Designing a minibinder against a Micromonospora anti-anti-sigma regulatory factor

The target, an anti-anti-sigma regulatory factor from Micromonospora (possibly a single domain of it): MSRMTCEVREGSPVTVVRLHGGLDLSSMRSVHRALDRCLVAQPDALVVDLGDVTVRDRLALSVFAAAARRAAGWPAVPFVLCAPPPEAASWLAESTAGRAVPVRRDVAEAARTAGAPPRPAYGPGWSP

The 64-residue starting binder: SRREVRDAVERIIEFILDFYLILERAAEEEEEEEEESSSESEEELDAAMARLFSSLKRFYFSLA

This is the structural model for those sequences.
């Protein structure tokens, strides 16, 4: 029941990792390993889809902060999360992970913005 | 501050994950002897990681 599956779609322009299942301190390792493998391959960008994830332990969100730190190393890989369920989004906002990784509404938006260089934070008035 | 300590716990978890990755790579170097080391190493690392994370989790939530 707390199993986690990582579905990886390597592609152009981005690699998308879709996570399914429960994210907790026990399943966090498999996510970390999957993200590391994706980053070593040095895609143009890496997007993680959280739409089907149940976050059981908020501390497990630290896996994304770890991935972000690795992604920022040379050569940098743009790294973006998308589609977090409401509770996960709330926990991200309060965590080092949410401060380290951009979060977008869905895969399409994340993919469109992930291929661009990181931008300074800006207000809602910048986007429609 | 309480926020700073909670942030530090989150960062410790990040470091443990990265260290665990190093240990996994060491186990993969033993893949020429795949049958035994890969299976046992994963269970040992999982158990050690679970113990350590459980301790950090208890500490983290005691700060509330």
């Amino acid at each position: 029941m707390s199993r986690m599956t990582c579905e990886v779609r390597e592609g152009s322009p981005v690699t998308v990792v879709r996570l399914h299942g429960g994210l907790d301190l026990s399943s966090m390792r498999s996510v970390h390993r999957a993200l590391d493998r994706c980053l070593v391959a040095q895609p143009d960008a890496l997007v993680v889809d959280l739409g089907d994830v149940t976050v059981r332990d908020r501390l497990a969100l630290s896996v994304f902060a770890a991935a972000a730190r690795r992604a920022a190393g040379w050569p940098a890989v743009p790294f973006v999360l998308c589609a977090p369920p409401p509770e996960a989004a709330s926990w991200l906002a309060e965590s080092t992970a949410g401060r380290a990784v951009p979060v977008r509404r869905d895969v399409a938006e994340a993919a469109r913005t992930a291929g661009a260089p990181p931008r300074p934070a800006y207000g809602p008035g910048w986007s429609p | 501050s309480r926020r700073e300590v909670r942030d530090a716990v989150e960062r410790i978890i990040e470091f443990i994950l990265d260290f665990y990755l190093i240990l996994e790579r060491a186990a993969e170097e033993e893949e020429e002897e795949e049958e035994e080391s890969s299976s046992e190493s994963e269970e040992e690392l999982d158990a050690a990681m679970a113990r350590l994370f459980s301790s950090l989790k208890r500490f983290y939530f005691s700060l509330a």

All structures and changes in binding described here are computed, and none has been checked by measurement.

The predicted binding outcome for D7N+L17Y+D46W, compared with the starting binder, is a large loss. All three positions lie at the interface: D7 and D46 form salt bridges with the target's R99 and R29, and L17 rests against its M28, H32 and V63. The candidate cannot be placed on the target with confidence. Lost charge pairs and crowding by the aromatic rings are both plausible causes. The starting binder remains the current lead.

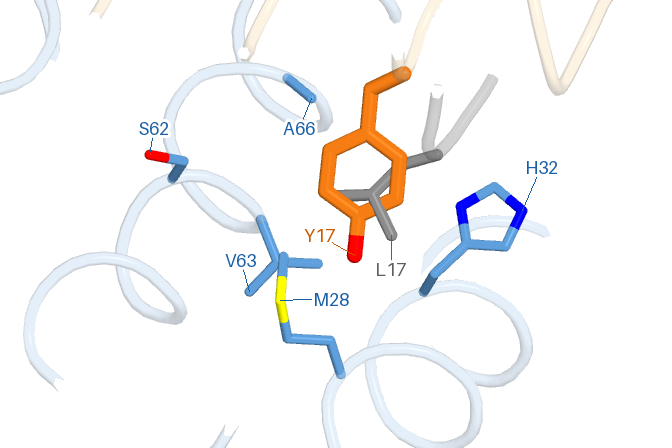
L17Y beside the target's M28, H32 and V63, with the old side chain in gray, the new one in orange and target residues in blue. Here and below, any dashes link polar atoms that lie close in one sampled model; the discussion ignores those that don't recur across predictions.

Think of E10I+E14Q+R25H as a major downgrade to predicted binding. In the current lead, E10 and E14 both hydrogen bond to the target's T96, while E14 and R25 form salt bridges with its R69 and D36. Isoleucine cannot make side-chain hydrogen bonds, and glutamine and histidine carry little or no charge. Several polar links are probably weakened together, though no reliable model of the complex is available to show it.

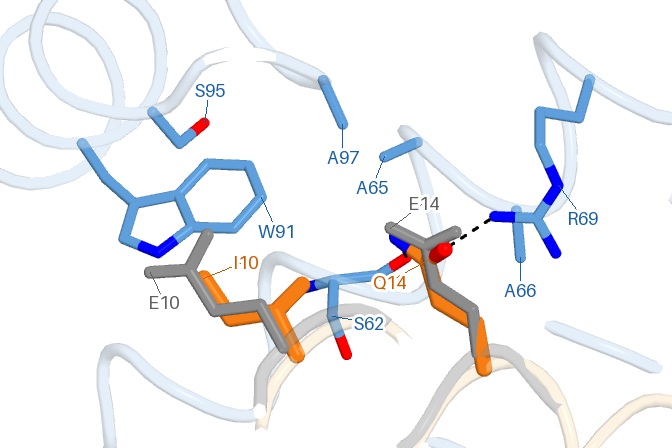
E14Q and E10I near the target's S62, A65, A66, R69 and S95.

E10Y probably impairs binding, according to the prediction. The glutamate, on the binder's first helix, lies against the target's S95 and T96 and hydrogen bonds to both the backbone and the side chain of T96. With tyrosine, the binder's position becomes uncertain. Because this mutation stands alone, it suggests that the site suits a carboxylate better than a bulky ring.

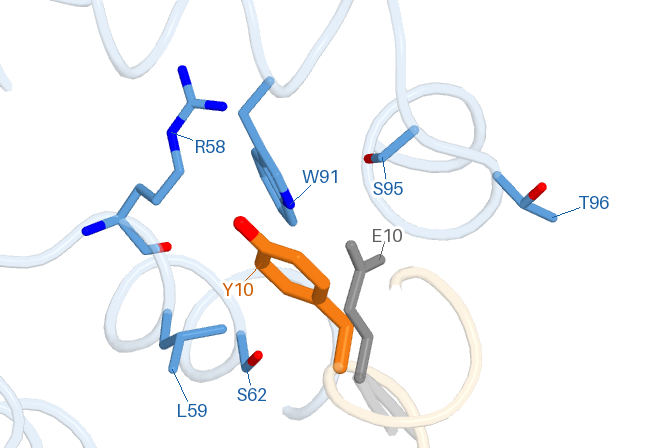
E10Y among the target's R58, L59, S62, S95 and T96.

Following R25E+F53N, the binder is expected to bind more weakly. R25E turns a salt-bridge partner of the target's D36 into a like charge. F53N, on the second helix, puts a small polar group where a ring covers the target's L25 and M28. Either could hurt, and the modelled complex is too uncertain to tell them apart.

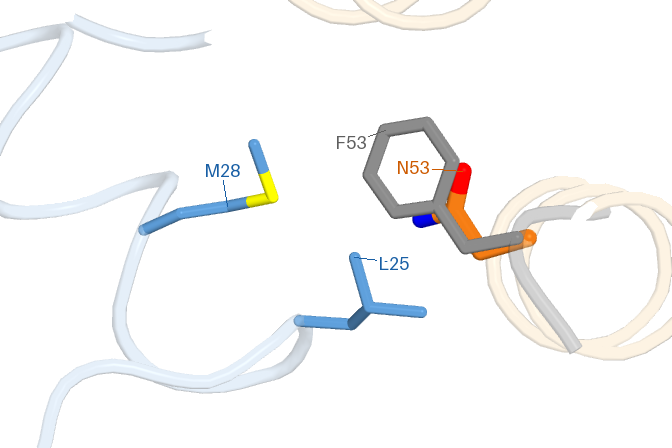
F53N next to the target's L25 and M28.

For E10R+E14P+F15Q, the computed outcome against the current lead is a loss. Both glutamates that hydrogen bond to the target's T96 are replaced, one by an opposite charge and the other by a proline that may distort the helix. F15 only grazes the target's R69, so it has less to lose. No dependable binding arrangement emerges.

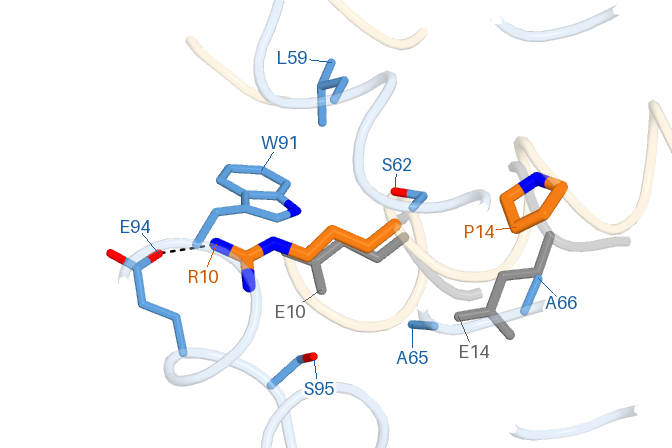
E14P and E10R near the target's L59, S62, A65, A66 and S95.

F53Y+K57R counts as neutral for predicted binding. The binder's new R57 keeps the salt bridge to the target's D57 and the contact with its L59, and Y53 still covers the target's M28. Neither reaches the target's L25 any longer, and L17 loses a backbone hydrogen bond to its H32. These conservative changes appear to be tolerated, but they are not kept.

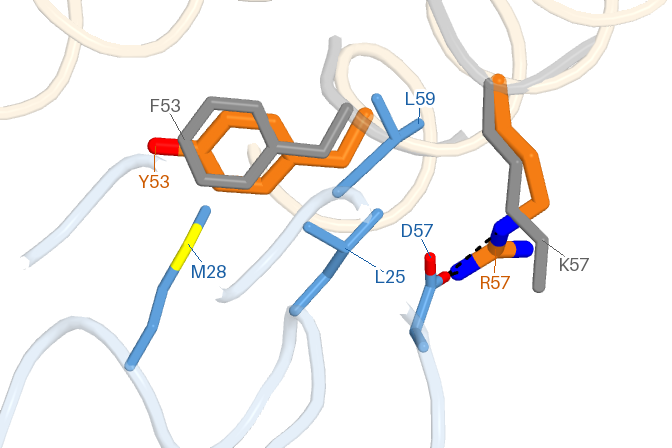
K57R and F53Y with the target's L25, M28, D57 and L59.

Y60A likely makes no difference to computed binding. The tyrosine leans on the target's L59, and alanine makes no lasting contact. The binder's I13 and L17 also lose some contacts, while its R6, V9 and L21 gain others with the target's R58, L59 and R70, respectively. This redistribution may make up for the missing ring. The current lead keeps Y60.

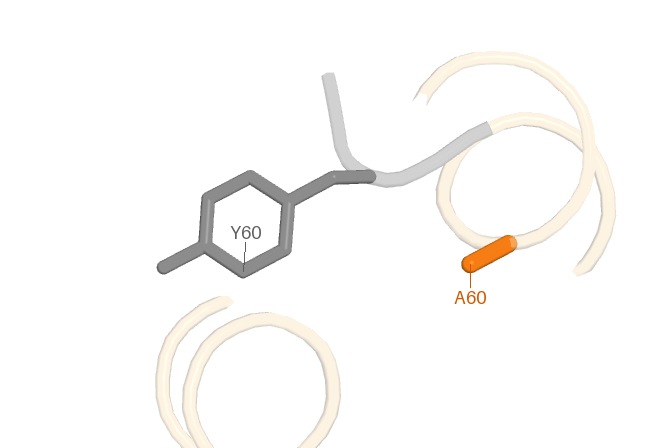
Y60A, with the old binder overlaid on the new pose and no target residue near enough to draw.

After F15R+Y20E+K57R, the binder is predicted to bind more strongly. Y20 hydrogen bonds to the target's R29, and E20 replaces that with a salt bridge, a natural match for this arginine-rich surface. The binder's R57 retains the lysine's contacts with the target's L25, D57 and L59, and Y60 gains a contact with its R58. R15 sits near the target's R69, a like charge. The new salt bridge is an appealing explanation, but no mutation is isolated here. All three carry forward in the new current lead.

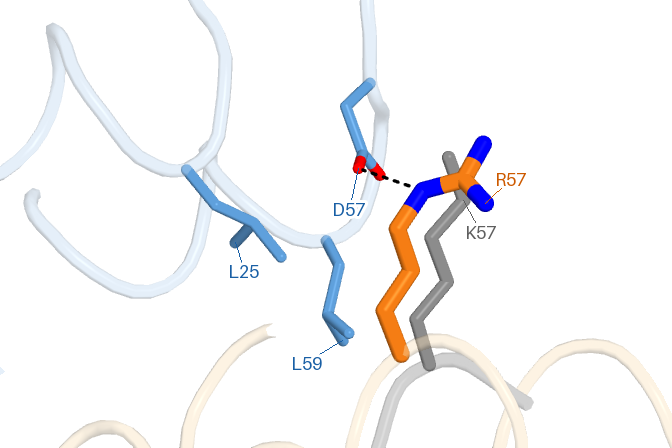
K57R alongside the target's L25, D57 and L59.

The modelled result for E20L+E24Q+L56M, set against that lead, is a loss of binding. E20 and E24 pair with the target's R29 and R33. L20 still touches R29 but offers no charge, and Q24 only brushes the two arginines. The binder's F53 also loses contact with that R29, while position 56 has no stable target contact before or after. The missing salt bridges are the likeliest cause.

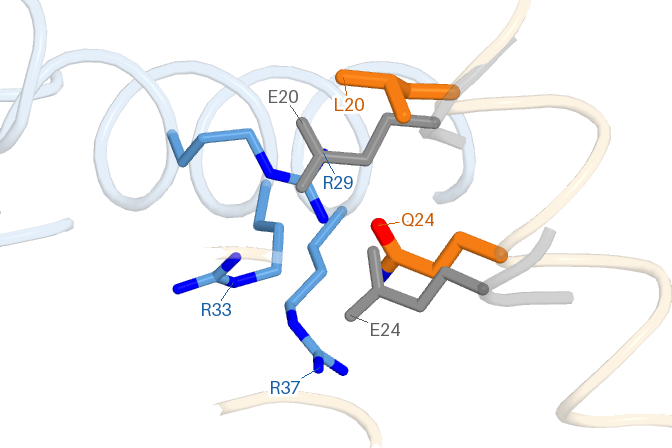
E20L and E24Q facing the target's R29, R33 and R37.

Consider I13R+E14R+M49L a severe downgrade to expected binding. I13 nestles among the target's M28, L59 and S62, a largely nonpolar patch that probably has little room for a long, charged side chain. E14R reverses the charge of a hydrogen-bond partner of the target's T96. M49 makes only a glancing contact with the target's R29. The prediction finds no convincing placement for this candidate.

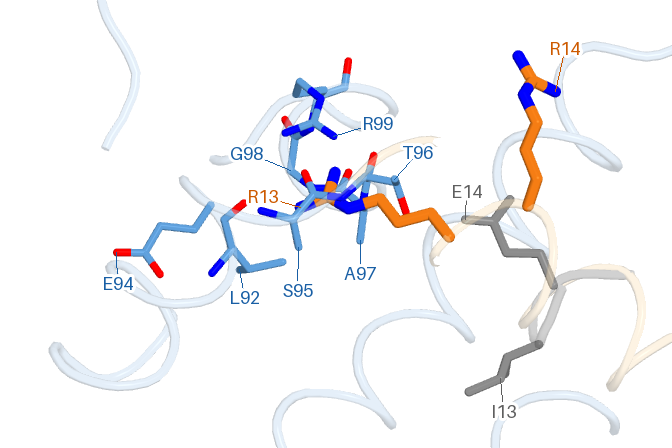
E14R and I13R overlaid on the earlier design's pose, near the target's E94, S95, T96 and R99.

L17Q+R25W probably impairs binding greatly in the model. L17 sits against the target's M28, H32, V63 and A66, whereas R25 has no persistent contact in the current lead. That points to the polar glutamine on a mostly hydrophobic patch as the likelier problem. The tryptophan cannot be cleared, however, since the candidate's position on the target is unresolved.

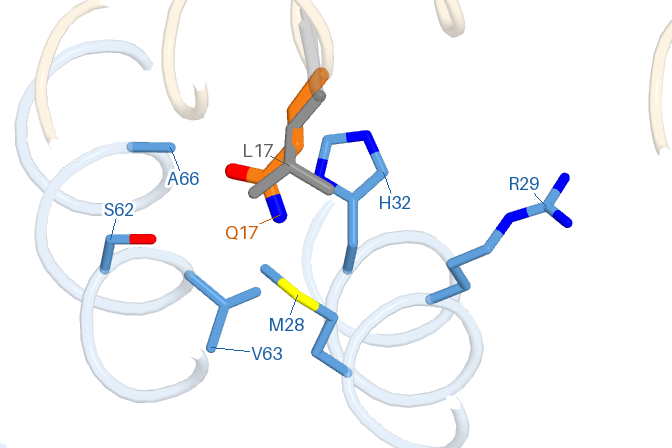
L17Q amid the target's M28, H32, V63 and A66.

With E20T+Y60M, the binder is computed to bind more weakly. T20 gives up the salt bridge to the target's R29 and only skims its H32, and M60 loses the tyrosine's contacts with its R58 and L59. The binder's E24 picks up R29, but its I13, F53 and R57 each lose a contact. Since the earlier binder tolerates Y60A, suspicion leans toward position 20, without proof.

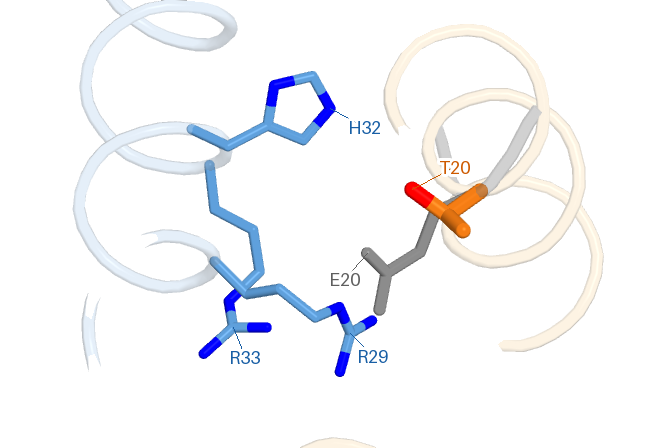
E20T near the target's R29, H32 and R33.

Relative to the current lead, the predicted outcome for L56M+R57K+Y60L is a large loss. R57K restores the starting lysine, which can also pair with the target's D57. L56 has no lasting target contact, and Y60L removes the ring that lies against the target's R58 and L59. The candidate has no trustworthy modelled position, and the earlier contacts do not explain so large a drop.

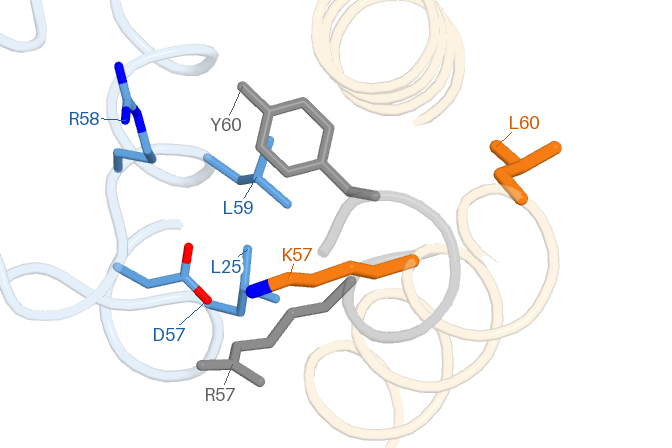
R57K and Y60L by the target's L25, D57, R58 and L59.

Think of I13V+A64L as an upgrade to predicted binding. The smaller V13 keeps the isoleucine's contacts with the target's M28, L59 and S62. At the binder's C-terminus, L64 reaches the target's R58, where alanine makes no stable contact. The binder's V9 and E10 now meet the target's L59, while its R57 and F61 lose their contacts with L59 and R58, respectively. A better fit around these two target residues may account for the gain. Both mutations join the current lead.

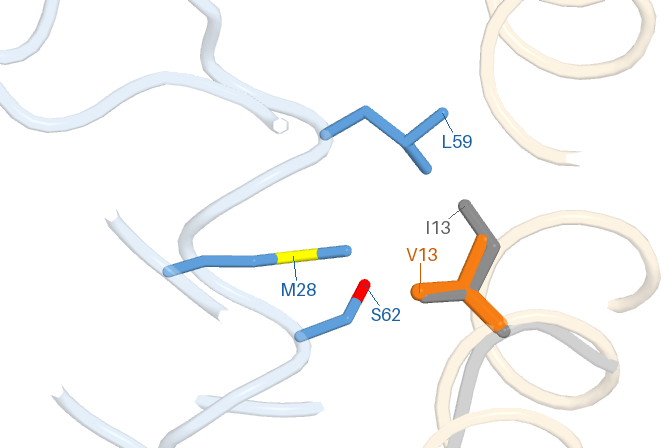
I13V against the target's M28, L59 and S62.

A50R probably improves binding, going by the prediction. The alanine, on the second helix, hardly reaches the target's R29, and the arginine brings a like charge close to it, which would normally be unfavorable. The neighboring M49 does gain a contact with R29, so local repacking may help, but the contacts do not fully explain the result. R50 is carried forward.

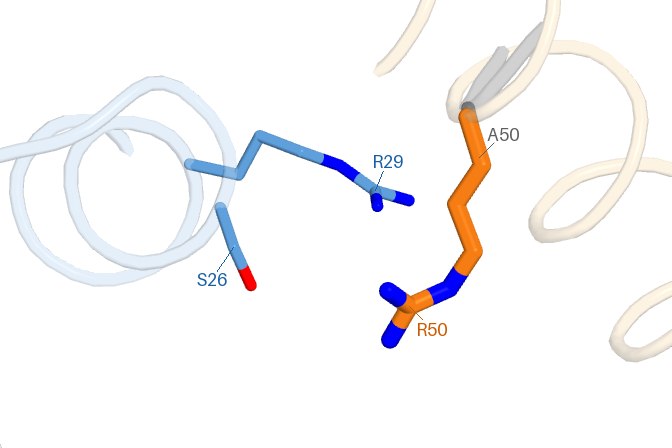
A50R beside the target's S26 and R29.

Following R3K+V5A+E43A, the binder is expected to bind about as strongly as before. K3 adds a hydrogen bond to the backbone of the target's E94 but, like the arginine, remains a positive charge near its R99. Positions 5 and 43 make no sustained target contact in either form. The new bond at the edge of the interface apparently adds little, and the current lead is unchanged.

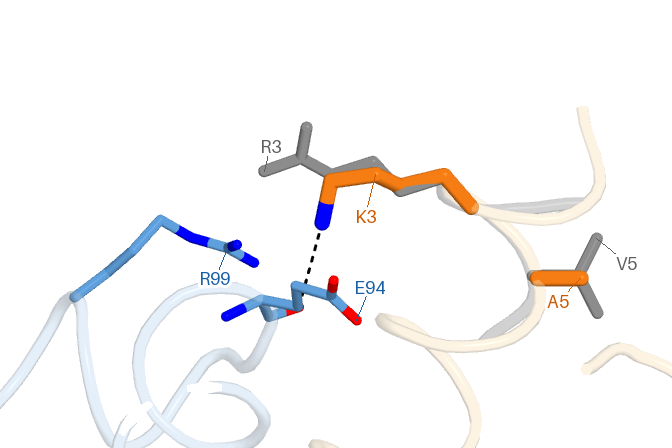
R3K and V5A, shown with the target's E94 and R99.

The computed binding outcome for R57Y, with the current lead as the reference, is a wash. The arginine touches the target's L25 and forms a salt bridge with its D57. Tyrosine loses the charge pair but still touches both residues and adds the target's L59. Extra nonpolar contact seems to offset the salt bridge. The binder keeps R57.

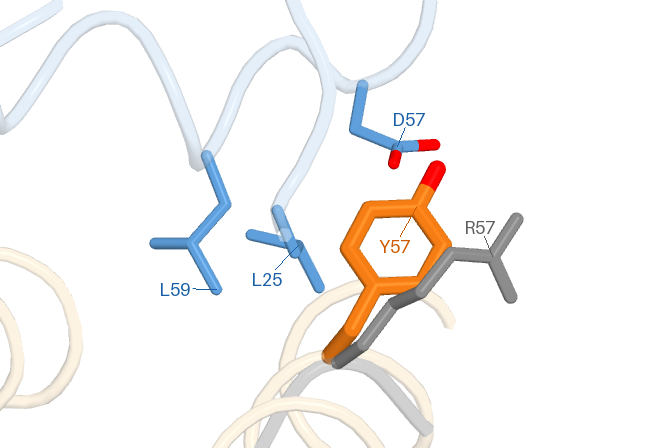
R57Y with the target's L25, D57 and L59.

Y60E amounts to a steep downgrade to predicted binding. The tyrosine lies against the target's R58 and L59, and glutamate trades this for a salt bridge with R58, which the binder's E10 also engages. Meanwhile the binder's R6 comes near that same arginine, and V13, E14 and L17 lose contacts with the target's L59, A66 and R29, respectively. As alanine is tolerated here in the earlier binder, the likely problem is the added charge and an accompanying shift along the first helix, more than the absent ring.

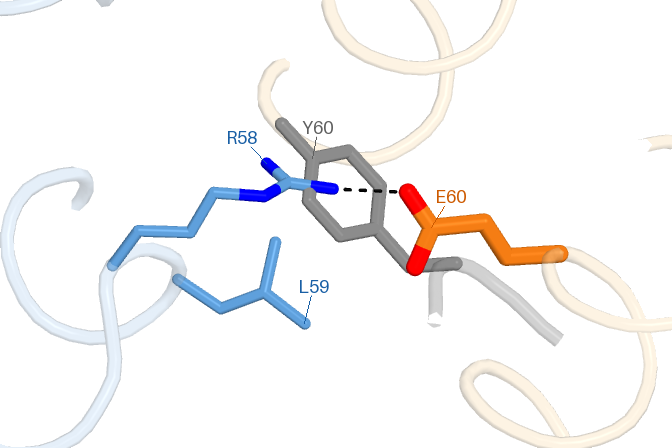
Y60E by the target's R58 and L59, with the old binder overlaid on the new pose.

V9I+L17H+R57Y is likely to impair modelled binding sharply. V9 touches the target's L59, and L17 contacts its M28, R29, H32 and V63. The candidate cannot be positioned reliably. R57Y is neutral alone and V9I is a modest enlargement, so the polar histidine is the main suspect. This fits the large predicted losses of the other candidates that replace L17, although each carries additional mutations.

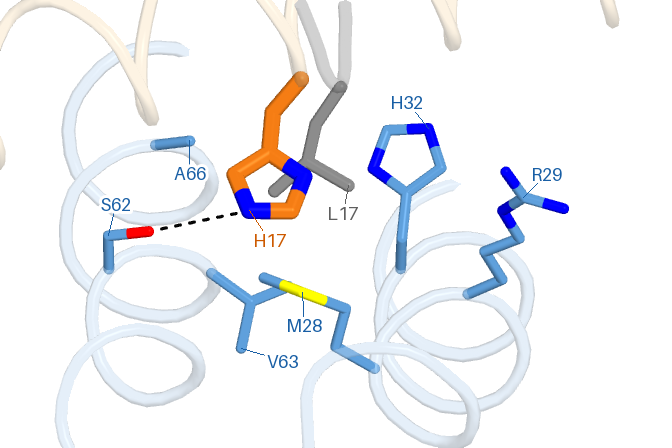
L17H among the target's M28, R29, H32 and V63.

The best design overall carries I13V+F15R+Y20E+A50R+K57R+A64L. It has a confidently modelled interface and is predicted to bind far better than the starting binder.

Its sequence: SRREVRDAVERIVERILDFELILERAAEEEEEEEEESSSESEEELDAAMRRLFSSLRRFYFSLL

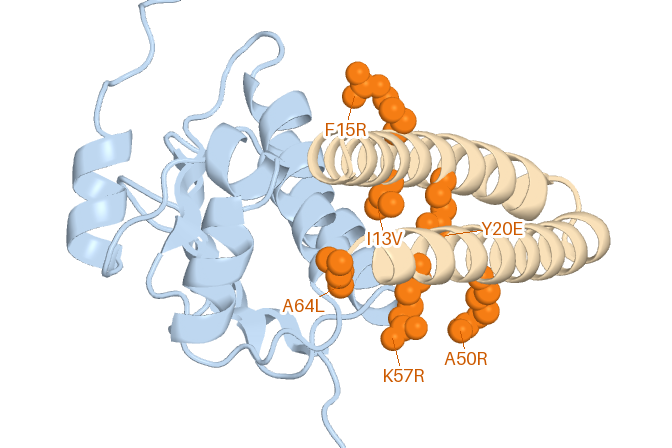
The final complex, with the target in pale blue, the binder in pale orange and side chains that differ from the start as orange spheres.

Against this target, the predictions favor a hydrophobic center bordered by acidic side chains. The center consists of valine at binder position 13, leucine at 17 and an aromatic ring at 53, which together cover the target's L25, M28, L59 and V63. Around it, the binder's E10 and E14 hydrogen bond to the target's T96, and its D7, D18, E20, E24 and D46 pair with the target's R99, R69, R29 and R33. Position 57 accepts either a basic residue that pairs with the target's D57 or a tyrosine. Y60 and L64 lie against the target's R58, and arginine is preferred to alanine at position 50 despite the nearby positive charge.

The predictions disfavor tyrosine at binder position 10 and glutamate at 60, each tested alone. Less certainly, since the evidence comes from combined mutations, they argue against polar or bulky replacements at 13 and 17, a small polar residue at 53, and removing the negative charge at 14, 20 or 24. A new salt bridge appears to be worthwhile only if the hydrophobic center stays in place.